Client: The target is a GrpB family protein, with this sequence: MKDSHTILVPYQPSWSDKFEVEKDKLQKIFGDKVIAIEHIGSTSIPGLSSKPIIDIAVLIEKREDGDSFIKLLEEFVYSYDKLNSSGERHLFRKGNPTEFHLSIAYKDNGGFWERQILFRDYLRKHSNYRDEYQKLKEGLLQTDPTGKGSYVGGKTEFVNRVLALAEIEKMGK

The starting minibinder is: DEEEEEEFEEALELIADMTFEEIADYLDYLENNGELNLYMSLADYLIDDEEFQDWYKKNVIIGSFGF

In silico complex, binder last:
Amino acid sequence: MKDSHTILVPYQPSWSDKFEVEKDKLQKIFGDKVIAIEHIGSTSIPGLSSKPIIDIAVLIEKREDGDSFIKLLEEFVYSYDKLNSSGERHLFRKGNPTEFHLSIAYKDNGGFWERQILFRDYLRKHSNYRDEYQKLKEGLLQTDPTGKGSYVGGKTEFVNRVLALAEIEKMGK
Amino acid sequence: DEEEEEEFEEALELIADMTFEEIADYLDYLENNGELNLYMSLADYLIDDEEFQDWYKKNVIIGSFGF
Repeated sequence: MKDSHTILVPYQPSWSDKFEVEKDKLQKIFGDKVIAIEHIGSTSIPGLSSKPIIDIAVLIEKREDGDSFIKLLEEFVYSYDKLNSSGERHLFRKGNPTEFHLSIAYKDNGGFWERQILFRDYLRKHSNYRDEYQKLKEGLLQTDPTGKGSYVGGKTEFVNRVLALAEIEKMGK
Repeated sequence: DEEEEEEFEEALELIADMTFEEIADYLDYLENNGELNLYMSLADYLIDDEEFQDWYKKNVIIGSFGF
């Protein structure tokens, strides 16, 4: 295995443009089944450094329809990632190195869509938690600059805490 | 094809000595470094590992995409 480092890059406004171009393509692929298409993940949060991977969620009504898009999306160079898929989403990757993560999410089998929107919107609104997340990610890479053993798993506690805070805020005062 | 099979076999030997956390980070490394074919092969292999799957869903799924 080569010595290599995962690198976070500063937020780039062009990430929003890249999302919009891909969204237009996805709208055509999914057609009238699309309820919504959203830019999610770290690249959707201005002021947050991240890997330059554009995360996209496409919301459709029925989980049972999701399997029919696997073959179709492969024609558009999306690779289905079953390991990271669940009842709440089908995950696809595009680009090598990866440029896009695409998630199909479902109204009739929710959870994933709601958590992604809630997390994004909370960090867009609350710069103190956004800055904390950036420091966490930087710290995880600094502790293990090769990326071995801690980066992917070390974010989970923070994410869960933000989701809990966001749920409280959503409920109001 | 024969080279891809050798890479996959070497990767299997590597992950046999790794913790689950190290395996998850190795998968992330592969995706970020242009090794998508190897990533996908390992991901397909790991689907059938119940212990890894149980750990992975609890510890990684929320944190690995878009967060």

Consultant: Every effect I describe rests on a computed assessment of a predicted interface, so neither structures nor outcomes are measured.

Client: Could A to S at position 43, Q to V at 53, F to M at 65 and F to H at 67 cost the binder some of its grip?

Consultant: Yes, the predicted grip loosens sharply. In the starting design, the binder's A43 rests on target L83, which its Q53 grazes. Binder F65 lies against target N84, L91, R93 and H101, and binder F67 against target Q116, F119 and V159. The mutant cannot be placed reliably. Losing two large hydrophobic rings is a plausible cause, though no edit is isolated.

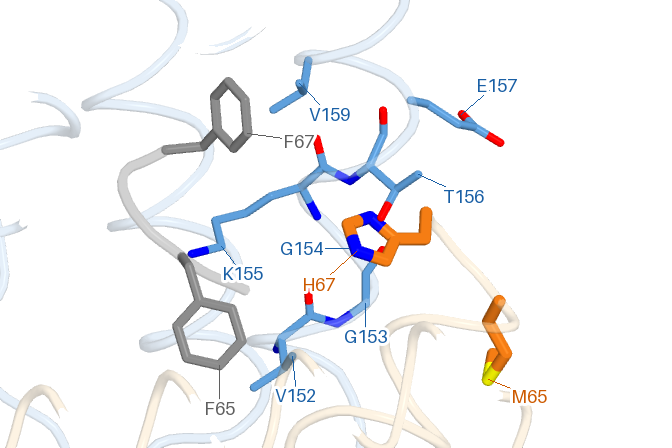
F to H at position 67 and F to M at 65, old side chains gray and new ones orange, with target residues including K155, T156 and V159 in blue. Throughout, dashed lines are the polar contacts of just the one model drawn; the text goes by what most predictions agree on, which may be fewer bonds.

Client: What's the effect on binding of D to N at position 25, D to M at 28, A to K at 43 and F to S at 65?

Consultant: Strongly negative, as predicted. The binder shifts, with N25 hydrogen bonding to the backbone of target G147 and V152, K43 pairing with target D81, and S65 bonding to target R89. But it gives up the D28 salt bridge to target K51, the F65 packing, and the E31 hydrogen bonds to target T98 and H101. Those losses seem to outweigh the gains.

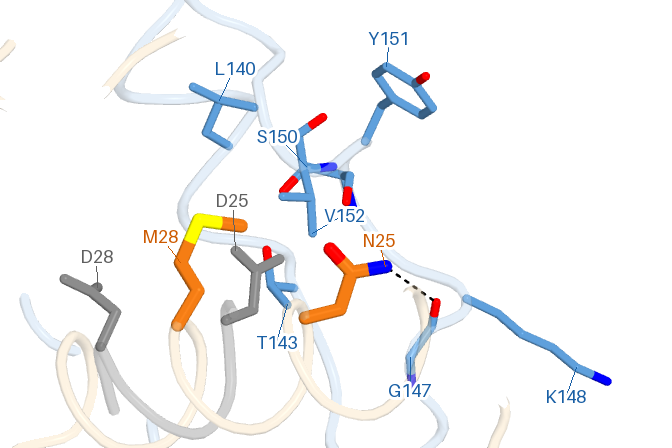
D to N at position 25 and D to M at 28, with target L140, T143, G147 and V152.

Client: Can you tell me whether G to T at position 34 with F to M at 67 damages the interface?

Consultant: Yes, predicted binding suffers badly. Binder G34 sits in a loop, its backbone hydrogen bonded to target N96, and branched threonine may not tolerate the shape glycine adopts. Methionine may also cover target F119 and V159 less well than a ring. With no dependable pose for the mutant, both ideas are guesses.

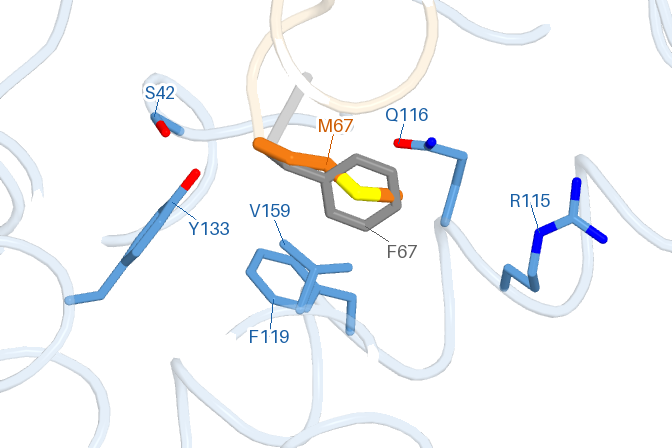
F to M at position 67, with target Q116, F119, Y133 and V159.

Client: Could D to E at position 28 and Y to W at 39 weaken the binder's hold?

Consultant: Yes, the modelled hold is far weaker. Binder E28 keeps the salt bridge to target K51. In the binder's third helix, W39 still lies against target D81 and R93, but tyrosine's hydrogen bonds to those two and to target N84 vanish. I suspect the missing hydroxyl, although a backbone bond from binder E35 to target N96 also goes.

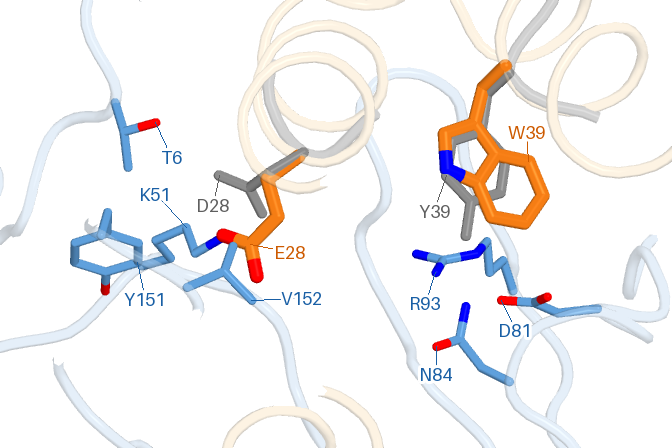
Y to W at position 39 and D to E at 28, with target K51, D81, N84 and R93.

Client: What's the effect of D to P at both positions 25 and 28?

Consultant: Negative, by prediction. Binder P25 meets target K148, but P28 loses the salt bridge to target K51. The pose moves, and the binder's backbone bonds from G34 and E35 to target N96 and from N59 to target T156 break. Proline lacks the amide hydrogen that a helix relies on, so the binder's second helix may be distorted.

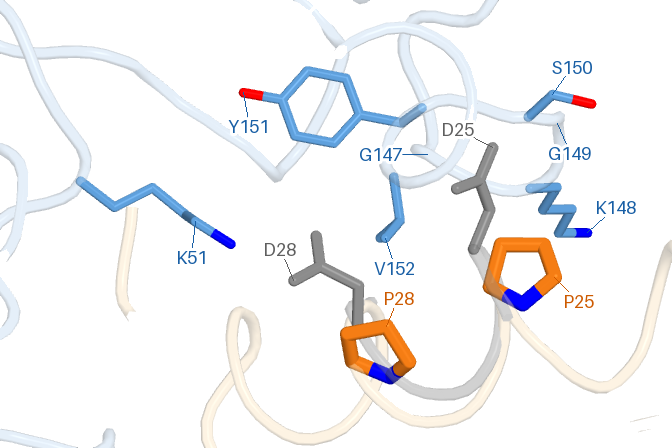
D to P at positions 25 and 28, with target K51, K148, S150 and V152.

Client: Would you be able to tell me whether I to A at position 47 and S to T at 64 damage the interface?

Consultant: No, they are predicted to benefit binding, and this mutant becomes the current lead. Binder A47 still contacts target K82 and L83, while its neighbour D48 gains a salt bridge to that lysine, perhaps because the smaller side chain makes room. Binder position 64 goes from brushing target N84 and V152 to brushing R89. Neither edit can take sole credit.

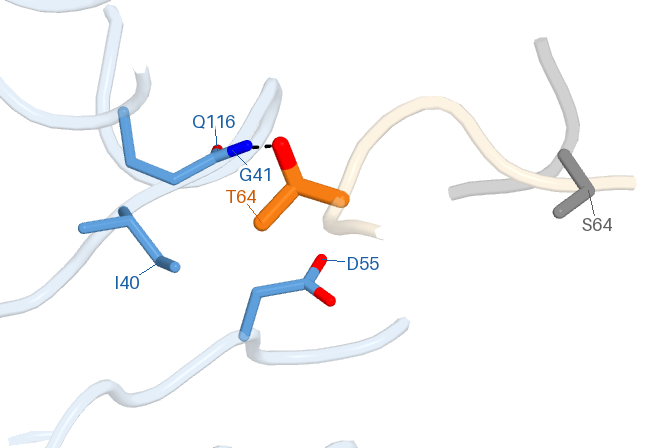
S to T at position 64, with target I40, G41, D55 and Q116.

Client: Could D to N at position 44 and F to L at 52 cost the binder some grip?

Consultant: No, the computed grip stays about the same, and the edits aren't kept. Binder position 44 only skims target Y80 either way, and L52 covers target L83 as phenylalanine does, suggesting that another hydrophobic side chain can serve. Elsewhere contacts are traded: binder Y56, for example, loses its hydrogen bond to target N84, while binder Q53 gains one to the backbone of target K82.

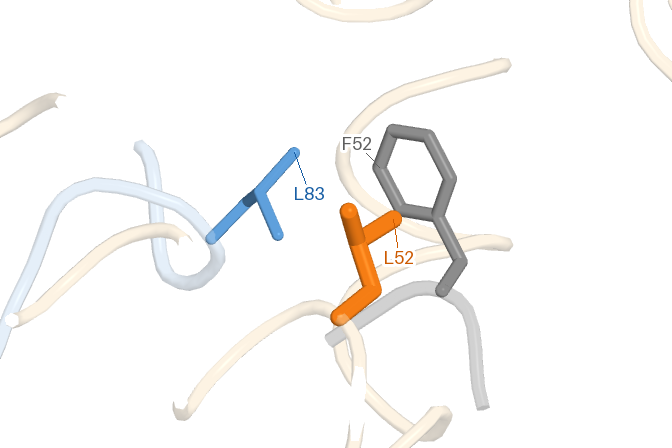
F to L at position 52, with target L83.

Client: How do L to F at position 27 and Y to N at 39 affect binding?

Consultant: Very negatively, in the prediction. Binder L27 hardly reaches target L83, whereas binder Y39 hydrogen bonds to target D81, N84 and R93. Asparagine is polar but probably too short to stand in. No trustworthy pose emerges, so the bulkier residue at 27 could also be responsible.

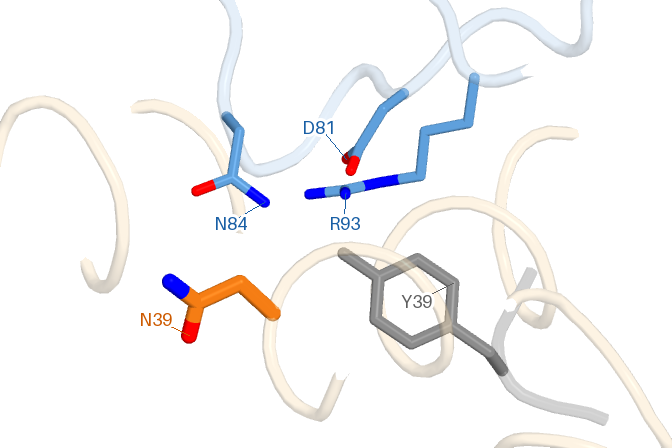
Y to N at position 39, with target D81, N84 and R93.

Client: Is the interface damaged by E to D at position 21, Y to I at 39, D to E at 48 and F to I at 67?

Consultant: Yes, binding is expected to suffer. Binder positions 21 and 67 have no stable target contact in either the current lead or the mutant, and binder E48 preserves the bridge to target K82. That points toward binder I39, which loses tyrosine's hydrogen bonds and only grazes target R93.

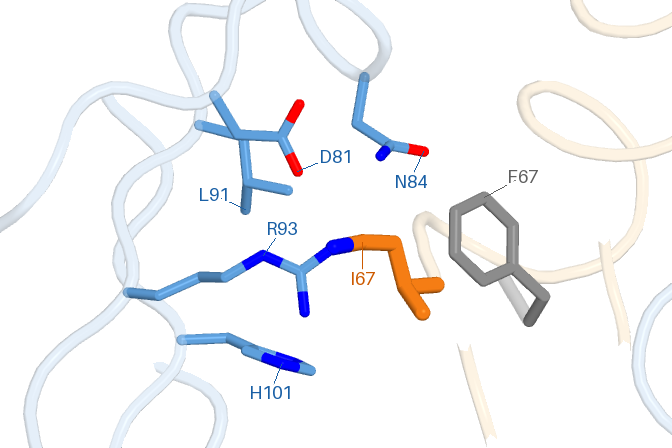
F to I at position 67, with target N84, L91, R93 and H101.

Client: Could G to A at position 34 and Y to D at 39 loosen the grip?

Consultant: Yes, the predicted grip loosens greatly. Alanine may strain the binder loop that bonds to target N96, and aspartate replaces a ring with a negative charge near target D81. The mutant's placement is too uncertain to check either idea.

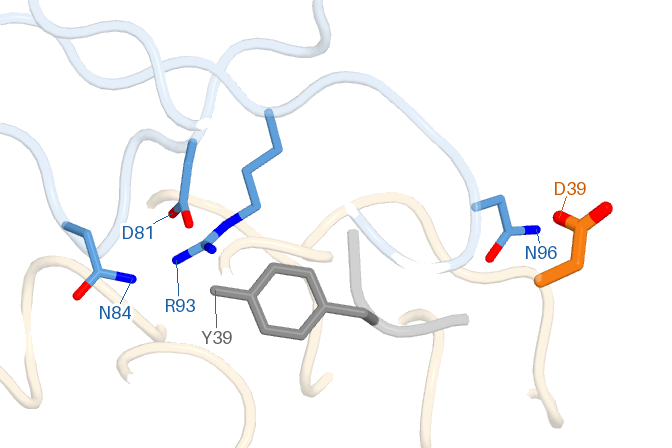
Y to D at position 39, with target D81, N84, R93 and N96.

Client: What's the effect of E to M at position 22, D to T at 48, I to V at 61 and G to K at 63?

Consultant: Strongly negative, as modelled. Threonine cannot keep binder D48's salt bridge to target K82. In the current lead, binder E22 just brushes target K148, and binder I61 and G63 make no lasting contact. The mutant has no reliable pose, and these contacts don't fully explain so large a drop.

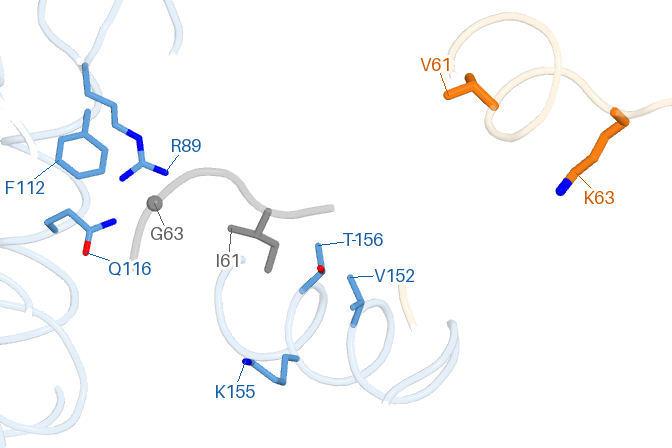
G to K at position 63 and I to V at 61, with target R89, Q116, K155 and T156.

Client: Can you tell me whether E to D at position 22, E to G at 31, Y to W at 39 and F to E at 67 harm the interface?

Consultant: Yes, predicted binding suffers severely. Binder E31 forms a salt bridge with target R93 and hydrogen bonds with target T98 and H101. Glycine removes that side chain, while tryptophan removes the hydroxyl of binder Y39. Binder positions 22 and 67 touch little, so disruption around target R93 seems likelier, though there is no settled pose to inspect.

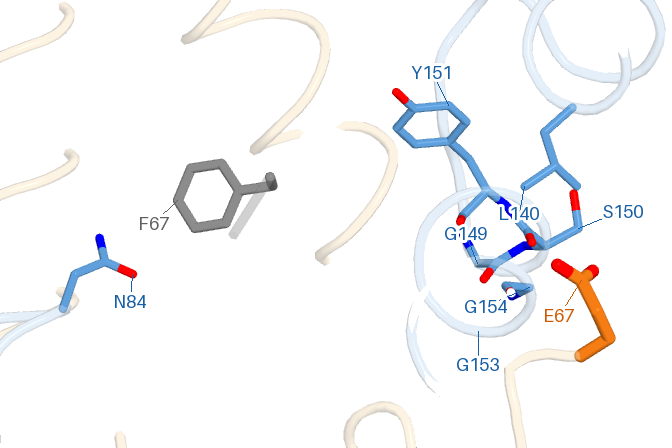
F to E at position 67, with target N84, L140, S150 and Y151.

Client: Could D to N at position 25 and N to V at 33 cost the binder some of its hold?

Consultant: No, the predicted hold tightens, making this the current lead. Where binder D25 leans on target K148, N25 hydrogen bonds to the backbone of target G147 and G149. An amide can donate hydrogen bonds as well as accept them, which may suit this loop. Binder position 33 stays out of steady contact, but its neighbour N32 gains a bond to target K51. The same edit at 25 appears in an earlier losing mutant, so context matters.

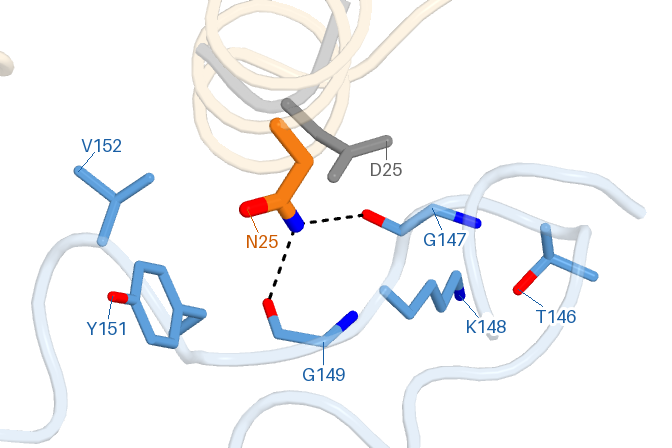
D to N at position 25, with target G147, K148 and G149.

Client: What's the effect of L to E at position 36, A to R at 43, D to E at 48 and I to L at 61?

Consultant: Positive, by prediction, and all four pass into the current lead. Binder position 36 trades target N96 for a salt bridge with R93, packing against P97 and a hydrogen bond with T98. Binder R43 keeps contact with target L83 and pairs with D81, despite the like charge of target R93 nearby. Binder E48 still bridges to target K82, and binder L61 newly reaches target N84.

The pose shifts too, so binder E22 pairs with target K148 while binder E31 lets go of target T98 and H101. Better charge matching is a plausible reason for the gain, but the edits' shares can't be separated.

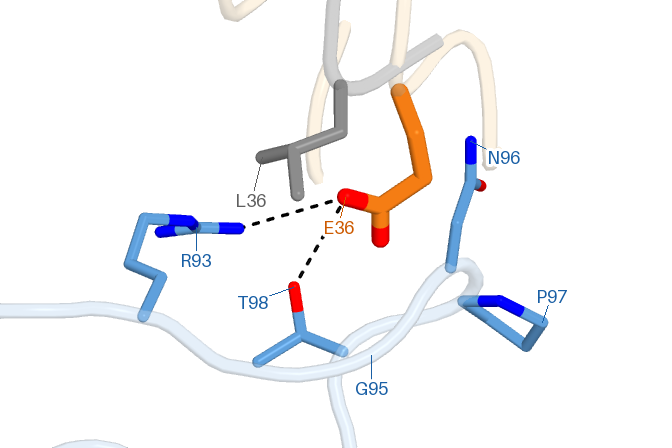
L to E at position 36, with target R93, N96, P97 and T98.

Client: Do Y to W at position 26, E to W at 48, W to I at 55 and L to H at 61 damage the interface?

Consultant: Yes, binding is expected to suffer heavily. The edits remove the binder's charge facing target K82 and the leucine resting on target N84. Binder Y26 and W55 touch the target only lightly, though they might support the binder's own fold. Without a credible pose, the cause stays open.

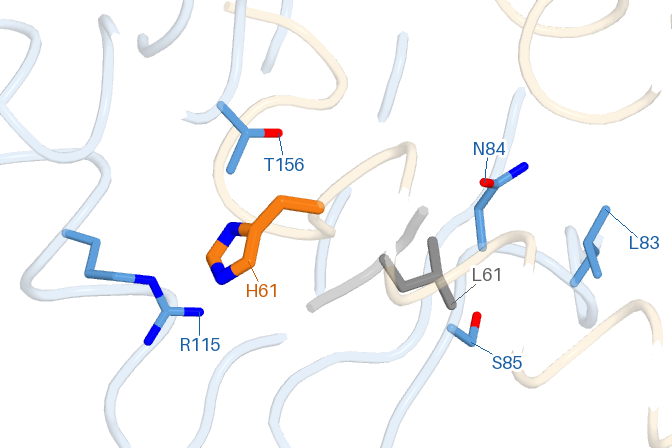
L to H at position 61, with target L83, N84 and S85.

Client: Could I to T at position 15 and M to N at 40 cost the binder some grip?

Consultant: Yes, the computed grip loosens. Neither position steadily contacts the target before or after, yet binder E36 loses its salt bridge to target R93. Swapping hydrophobic residues for polar ones may disturb how the binder's helices fit together.

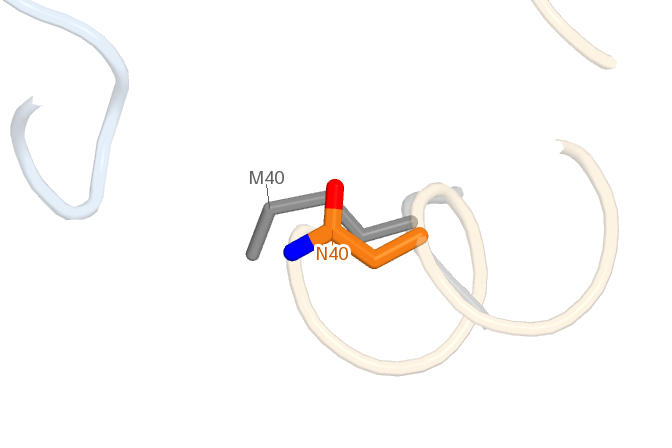
M to N at position 40, with no target residue near enough to be drawn.

Client: Which design comes out best?

Consultant: The current lead, whose modelled interface is confident and far better than the start's. It carries I to A at position 47, S to T at 64, D to N at 25, N to V at 33, L to E at 36, A to R at 43, D to E at 48 and I to L at 61.

Its sequence is: DEEEEEEFEEALELIADMTFEEIANYLDYLENVGEENLYMSLRDYLAEDEEFQDWYKKNVLIGTFGF

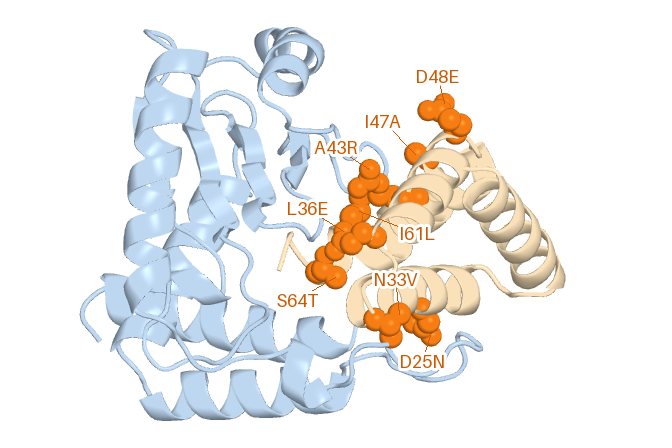
The whole final complex, with the target pale blue, the binder pale orange and side chains that differ from the start as orange spheres.

Client: What does this target want from a binder?

Consultant: The predictions favor matched charges: acidic binder residues at 31 and 36 for target R93, at 48 for target K82 and at 22 for target K148, with arginine at 43 for target D81. They favor surrounding target L83 with the binder's small A47, a hydrophobic residue at 52 and Y56. Binder N25 and N32 offer amides to the backbone of target G147 and to target K51, while binder L61 covers target N84. In the best design, the binder's F65 lies against target R115 and N160, and its F67 against target Q116, F119 and V159.

They also favor keeping binder Y39, since every mutant replacing it fares worse. They count against prolines in the binder's second helix, replacing its G34, stripping the rings from its tail, and making its positions 15 and 40 polar. Every mutant combines edits, so each single-position preference remains an inference.